The target is acyl carrier protein from Pseudorhodoplanes sp.: MALLRIALALLVTCTVARSATSLSVAGCQGAVTGLIADHFDVENPKVVPRANLEKDLGADDLDQVELVLAMEELFKIEIPDDEADRLKTVGDMVAFANRNAKTGCR

The starting binder is a nanobody, numbered sequentially along its chain: QVQLQESGGGLVQAGGSLRLSCAVSGIIGTFEPAYWYRQAPGKQRELVAIITRTGLTGYADSAKGRFTISRDNTKNTVYLQMDNLKPEDTAVYYCNARVSGVDYWGQGTQVTVSS

The two are predicted to dock like this:
């Protein structure tokens, strides 16, 4: 009796969570991960939000500037230098794009 | 028509300095990122420095601390200040700039560093 009620409650929370996920903008994550994967010539599964550009993907100083330029071109935005310095992970780039992109996120 | 022209190359002794210039002409407005590349005899061309339109810079490890890229948007010119030059810096140096989404290349300027 109690176990069946807990199961029904979990299903309701799952449907709400699924609805909230479906309402979140799919946003720019696909565009950003594709841009990064192409730049480093790596498979998409390695390009996860918590991946550190330098530590996990091997970005050097030139790579980081090139990625900033690629984001600016793809999303038709300008990234201020101080914001560019804060883009340390894939997730940082995705979050910035989600906030600022004018186009390119489909 | 867009043209890039490098200047400032030449022969210099080790420990010396040179300042390269890359003039961008035939444009309306300004150019986007600019790059300095070099190619030593028998080697592949390598990227040395990048500067964005707003002035964000990046350097190859071989150039850090010795080379400084800069730009003057009022003259549409990019510079590479090269200090403490070494014989291994001997190469043809090329500028590259993007204008309206298209990359353009200069013909290069020779830098020769003697010991």
């Amino acid at each position: 009796m109690a176990l069946l009620r807990i199961a029904l409650a979990l299903l309701v929370t799952c449907t709400v969570a699924r609805s909230a996920t479906s309402l979140s903008v799919a946003g720019c994550q696909g565009a950003v991960t594709g841009l990064i994967a192409d730049h480093f010539d790596v498979e998409n599964p390695k390009v996860v939000p918590r991946a550190n550009l330098e530590k996990d993907l091997g970005a050097d100083d030139l790579d980081q500037v090139e990625l900033v330029l690629a984001m600016e071109e793809l999303f038709k935005i300008e990234i201020p230098d101080d914001e560019a310095d804060r883009l340390k992970t894939v997730g940082d780039m995705v979050a910035f794009a989600n906030r600022n992109a004018k186009t390119g996120c489909r | 028509q867009v043209q890039l022209q490098e200047s400032g190359g030449g022969l210099v002794q080790a420990g010396g300095s040179l300042r390269l210039s890359c003039a961008v002409s035939g444009i309306i407005g300004t150019f986007e990122p600019a790059y300095w590349y070099r190619q030593a005899p028998g080697k592949q061309r390598e990227l040395v420095a990048i500067i964005t339109r707003t002035g964000l810079t990046g350097y190859a490890d071989s150039a850090k601390g010795r080379f400084t890229i800069s730009r003057d948007n009022t003259k549409n010119t990019v510079y590479l200040q090269m200090d403490n030059l070494k014989p291994e810096d001997t190469a043809v140096y090329y500028c590259n700039a993007r204008v309206s989404g298209v990359d353009y290349w200069g013909q290069g300027t020779q830098v020769t560093v003697s010991s």

The site is largely helical and acidic. The target's hydrophobic Leu62, Val65 and Leu69 lie among Asp61, Glu66, Glu72, Glu73, Asp81 and Asp85, beside a loop running from Glu78 to Pro80. The starting nanobody meets this surface mainly through CDR2. All structures and outcomes here are model predictions, and none is an experimental measurement.

## Candidate 1: P33M and T54M

Swapping P33M in CDR1 and T54M in CDR2 gives a candidate that ranks far worse than the start. Pro33 originally rests against target Leu69, and Thr54 hydrogen-bonds to target Asp81. With the methionines, the nanobody cannot be placed reliably. Losing the threonine hydroxyl may contribute, but neither swap is tested alone.

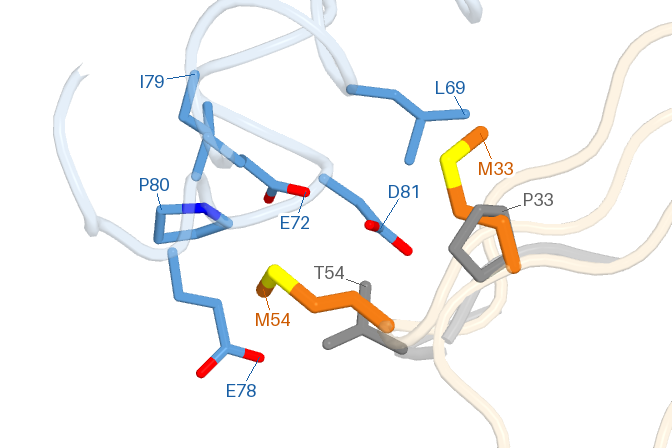
P33M and T54M laid onto the earlier pose, with old side chains gray, new ones orange, and target residues, including Leu69 and Asp81, blue. In every panel, a dashed line is a polar contact in that particular model; the text goes by what most predictions agree on, which may be fewer bonds.

## Candidate 2: L56W

The CDR2 swap L56W ranks worse than the start. Leu56 lies against target Val65 and Val68, whereas the tryptophan version has no dependable binding mode. The rigid indole may be too bulky for this spot.

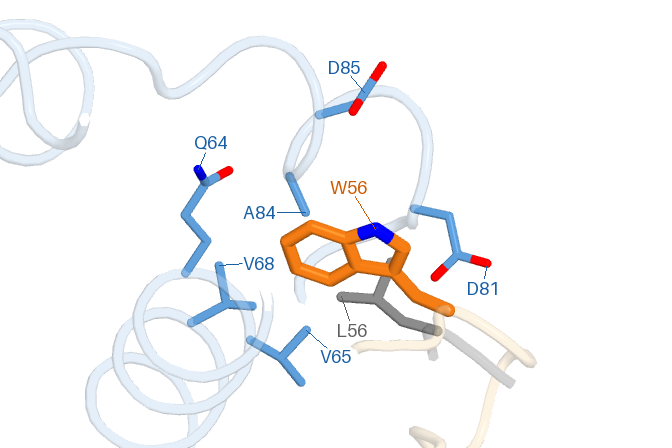
L56W with target Val65, Val68, Asp81 and Asp85.

## Candidate 3: R53K

With R53K in CDR2, the ranking is essentially unchanged, and the start remains the current lead. Lysine preserves arginine's salt bridge to target Glu78, suggesting that either positive side chain serves.

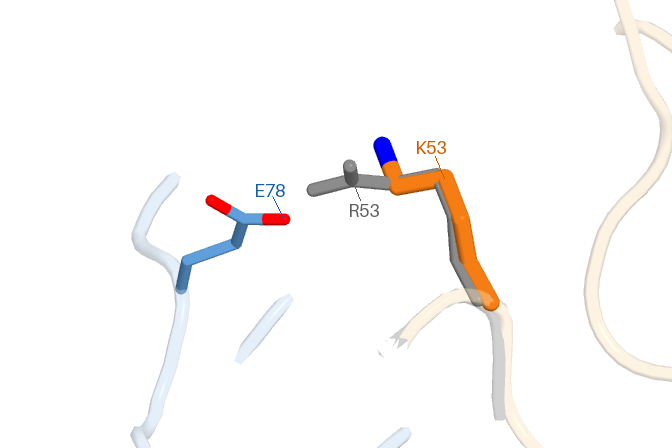
R53K with target Glu78.

## Candidate 4: T57D

T57D, also in CDR2, ranks level with the current lead and is not kept. Threonine grazes target Asp61 and Val65, and aspartate only Val65. Such marginal contact may explain why an acidic target tolerates the added negative charge.

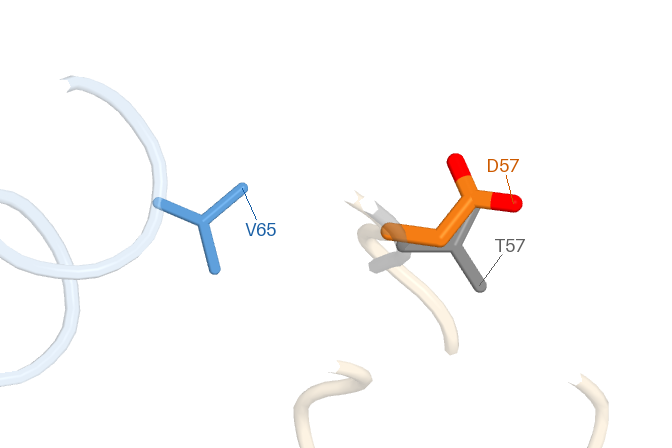
T57D with target Val65.

## Candidate 5: T57F

At the same position, T57F ranks worse. The ring only brushes target Val65, while binder Ile50 loses its contact with target Glu66. The extra bulk seems to disturb nearby packing without supplying any of its own.

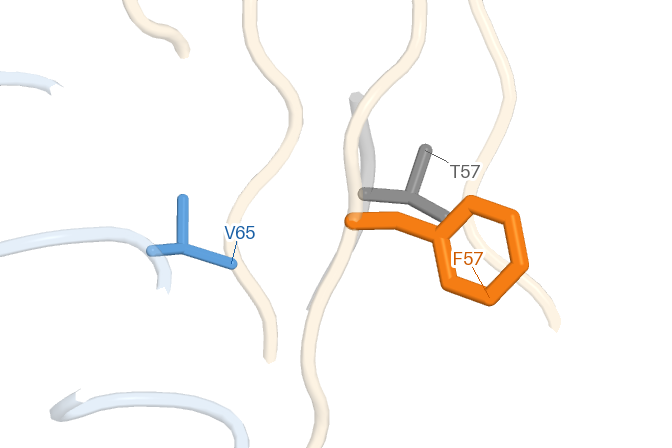
T57F with target Val65.

## Candidate 6: T54R and L56R

Together, the CDR2 swaps T54R and L56R rank better, and both enter the current lead. Where Thr54 offers a hydrogen bond to target Asp81, Arg54 forms salt bridges with target Glu72 and Asp81 and hydrogen-bonds to the Ile79 backbone. Arg56 keeps leucine's contact with target Val65, gives up Val68, and bridges to Asp81 and Asp85.

Elsewhere, binder Glu32 gains contact with target Leu69, while binder Ile50 and Lys64 lose target Glu66 and Asp61, respectively. Long, positive side chains plausibly suit this acidic cluster, although the credit belongs to the pair.

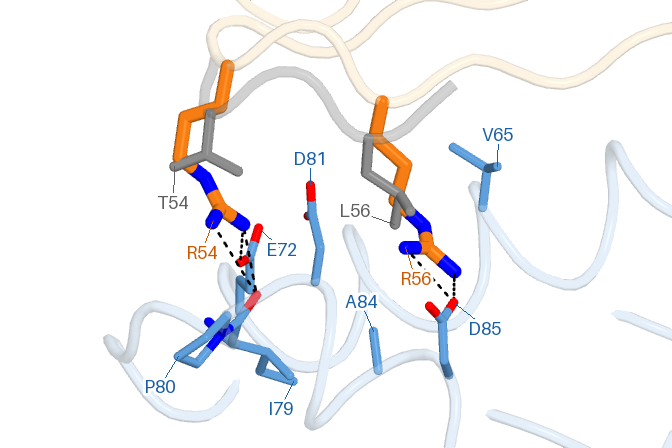
T54R and L56R with target Val65, Glu72, Ile79, Asp81 and Asp85.

## Candidate 7: R56H and G58Q

Combining R56H and G58Q in CDR2 ranks far worse than the current lead, and no trustworthy complex emerges. Histidine, shorter and mostly neutral, is unlikely to replace Arg56's salt bridges to target Asp81 and Asp85. Glutamine adds bulk where Gly58 skims target Asp61, Leu62 and Val65. Either swap could be responsible.

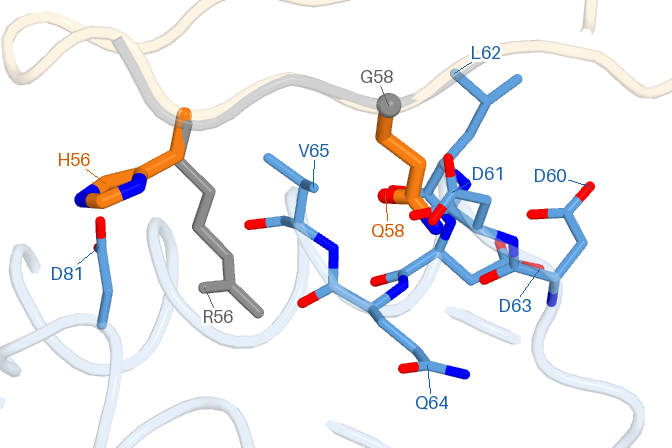
R56H and G58Q laid onto the earlier pose, with target Asp61, Leu62, Val65 and Asp81.

## Candidate 8: P33Q

P33Q in CDR1 ranks better and is carried forward. Glutamine sits against target Leu69, as proline does, so that contact alone does not explain the gain. The neighbouring binder Glu32 loses its contact with Leu69 but also ceases to lie near target Glu72. Relief of this repulsion between acids may be the benefit.

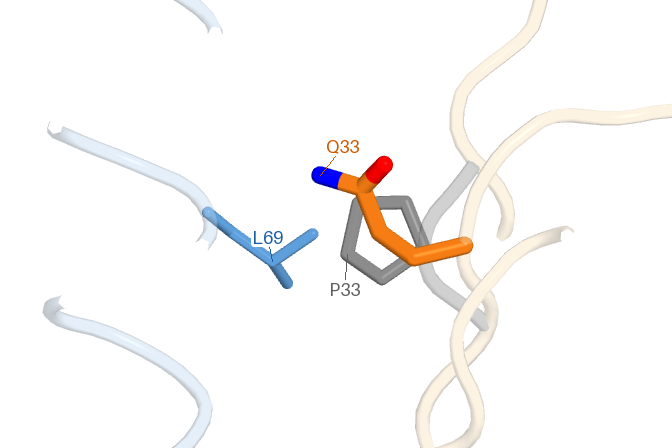
P33Q with target Leu69.

## Candidate 9: G58N

The candidate carrying G58N in CDR2 ranks far worse. Glycine's light contact with target Asp61, Leu62 and Val65 gives way to an uncertain placement of the whole nanobody. There may be too little room here for asparagine.

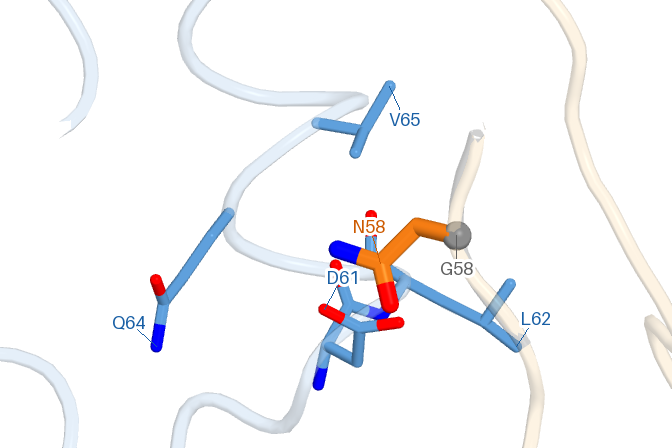
G58N laid onto the earlier pose, with target Asp61, Leu62, Gln64 and Val65.

## Candidate 10: G58K

G58K likewise ranks far worse than the current lead. Lysine could in principle pair with target Asp61, which the glycine lies beside, yet no reliable arrangement is predicted. Size appears to outweigh favorable charge at this CDR2 position.

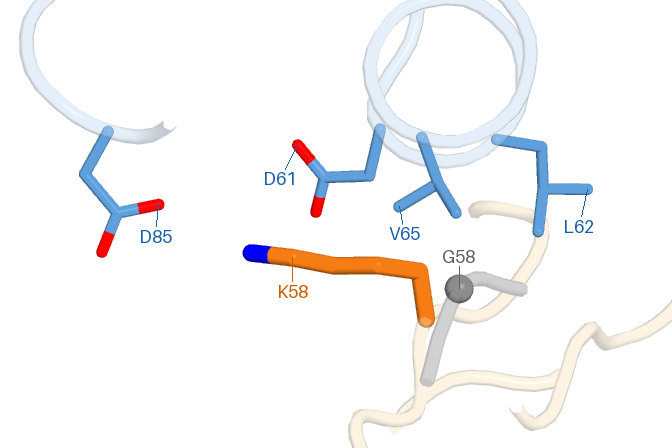
G58K with target Asp61, Leu62, Val65 and Asp85.

## Candidate 11: R53E and R54S

With R53E and R54S in CDR2, the design ranks worse. In the current lead's model, Arg53 has no persistent partner and Arg54 only skirts the target from Glu78 to Asp81. Glu53 also lacks a partner, while Ser54 hydrogen-bonds to target Asp81. Direct contacts do not explain the decline, which may reflect a more negative loop facing an acidic surface.

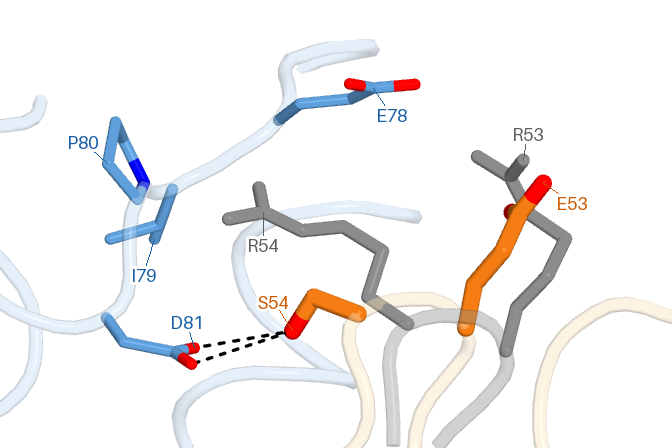
R53E and R54S with target Glu78, Ile79, Pro80 and Asp81.

## Candidate 12: Y59N and R98E

Pairing Y59N in CDR2 with R98E in CDR3 ranks worse. Tyr59's backbone hydrogen bond to target Asp61 gives way to glancing contact with Asp61 and Leu62, and Glu98 loses arginine's salt bridge to target Glu73. Binder Lys64 gains a bridge to target Asp61, but the binder's own Asp61 comes near target Asp60. Lost polar contacts and added repulsion probably contribute, though the swaps cannot be separated.

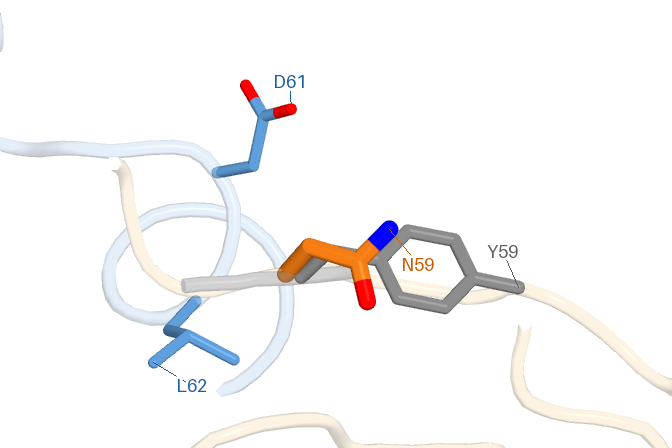
Y59N with target Asp61 and Leu62.

## Candidate 13: G58A

G58A in CDR2 ranks better and joins the current lead. Alanine nestles against target Asp61, Leu62 and Val65, which glycine only skims. In the binder framework, Leu47 gains contact with target Glu66 and Lys64 bridges to target Asp61, although Tyr59 loses its backbone hydrogen bond. A methyl group seems to fill a space too tight for asparagine or lysine.

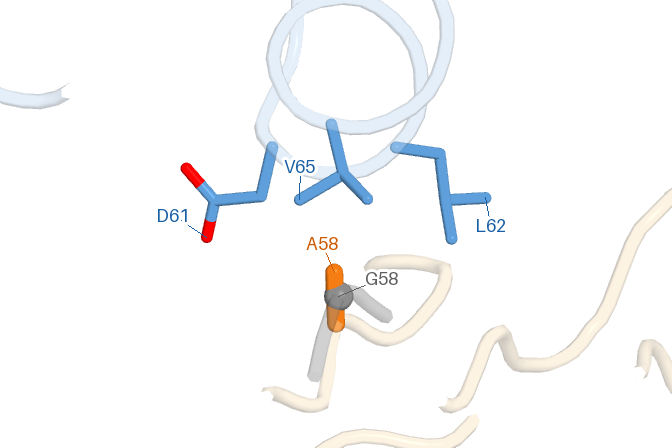
G58A with target Asp61, Leu62 and Val65.

## Candidate 14: R56K

The CDR2 swap R56K leaves the ranking about the same, so arginine stays. Lysine lies against target Val65 and Asp81 and retains the Asp85 salt bridge, but lacks arginine's bridge and backbone hydrogen bond to Asp81. Binder Arg53 also loses its bridge to target Glu78. A long, positive side chain may matter more than the exact bonding pattern.

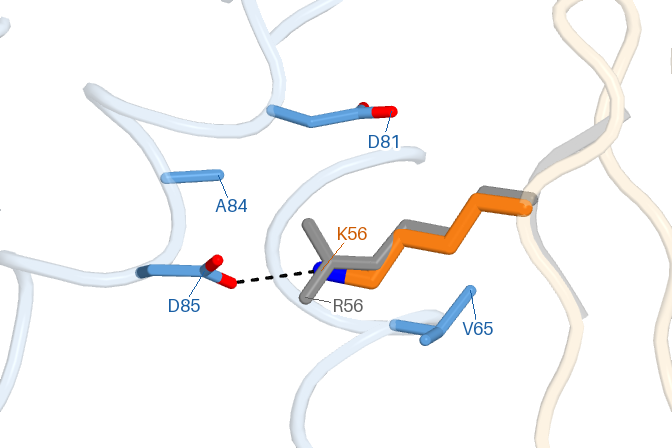
R56K with target Val65, Asp81, Ala84 and Asp85.

## Candidate 15: T52V

T52V in CDR2 ranks worse. Threonine makes faint contact with target Val65 and Leu69, whereas valine presses against Leu69, and binder Arg53 loses its bridge to target Glu78. That bridge also disappears with R56K at no evident cost, so it is an insufficient explanation. Since valine and threonine are similar in size, the hydroxyl may matter.

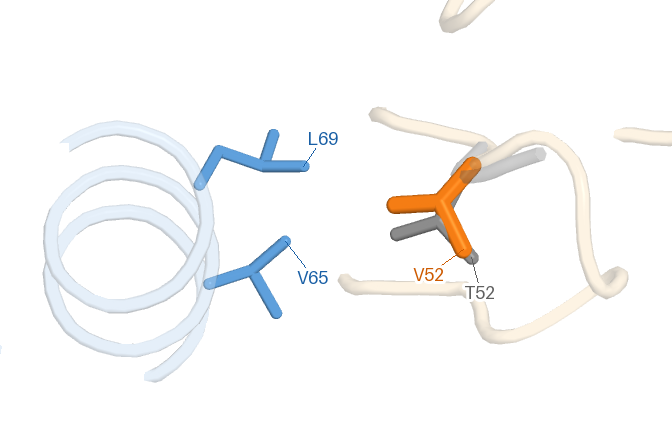
T52V with target Val65 and Leu69.

## Candidate 16: T52I

The bulkier T52I also ranks worse than the current lead. Isoleucine engages target Leu69 more fully than threonine does, but binder Ile50 loses target Leu62 and Glu66, and Arg53's bridge is again absent. A hydrophobic side chain here may shift how the rest of CDR2 sits.

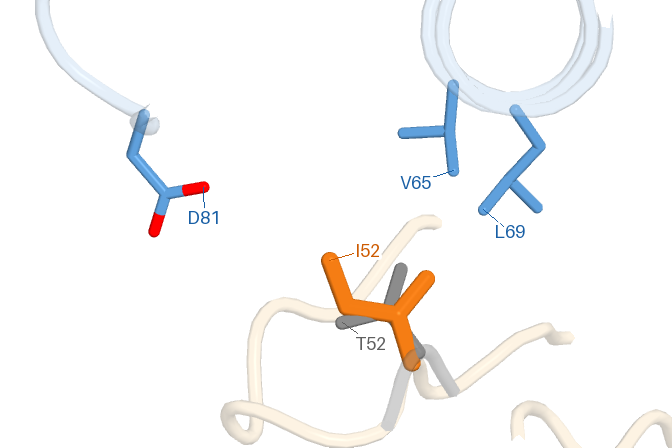
T52I with target Val65, Leu69 and Asp81.

## Candidate 17: R98Y

R98Y in CDR3 ranks on a par with the current lead and is not adopted. A hydrogen bond replaces the salt bridge to target Glu73, and binder Arg53 loses its bridge to target Glu78. A neutral hydrogen-bond donor appears adequate at position 98.

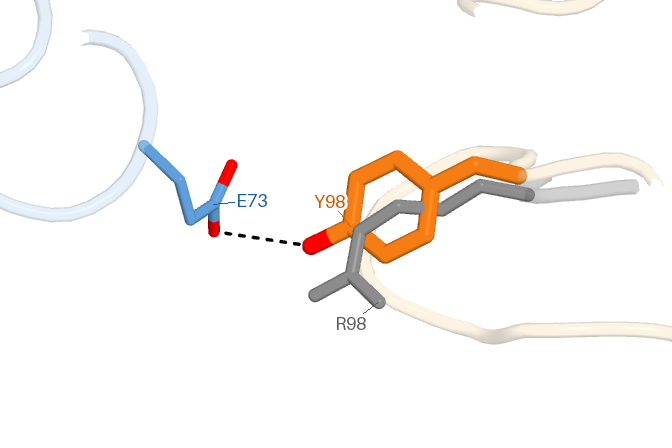
R98Y with target Glu73.

## Final design

Candidate 13 is the best overall. It carries P33Q, T54R, L56R and G58A, and ranks far better than the start, with a confidently predicted interface.

Its sequence is: QVQLQESGGGLVQAGGSLRLSCAVSGIIGTFEQAYWYRQAPGKQRELVAIITRRGRTAYADSAKGRFTISRDNTKNTVYLQMDNLKPEDTAVYYCNARVSGVDYWGQGTQVTVSS

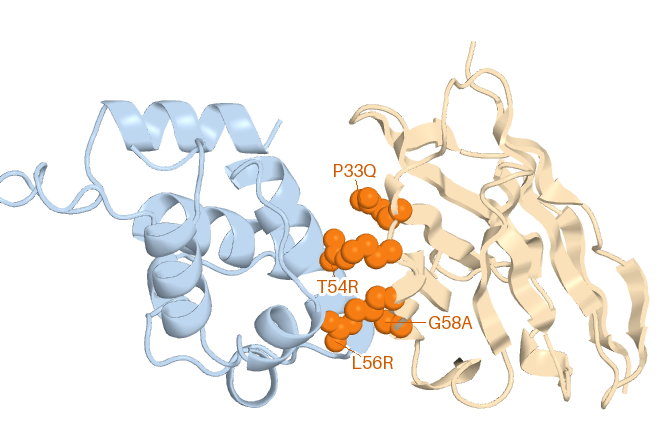
The final complex, with the target pale blue, the binder pale orange, and side chains that differ from the start as orange spheres.

## What this target wants

The predictions favor positive charge around a closely fitted hydrophobic patch. Binder Arg54 and Arg56, introduced together, reach target Glu72, Glu78, Asp81 and Asp85 between them. Binder Arg53, Lys64 and Arg98 pair with target Glu78, Asp61 and Glu73, respectively. Lysine serves about equally at binder position 53 or 56, as does tyrosine at 98.

Binder Leu47, Ile50 and Ala58 cover the patch around target Leu62 and Val65, while Gln33 meets target Leu69. Among the residues tried, the predictions prefer alanine at binder position 58, glutamine at 33 and threonine at 52. They disfavor side chains larger than alanine at 58, valine or isoleucine at 52, bulky aromatics at 56 or 57, and paired swaps that turn Arg53 or Arg98 acidic.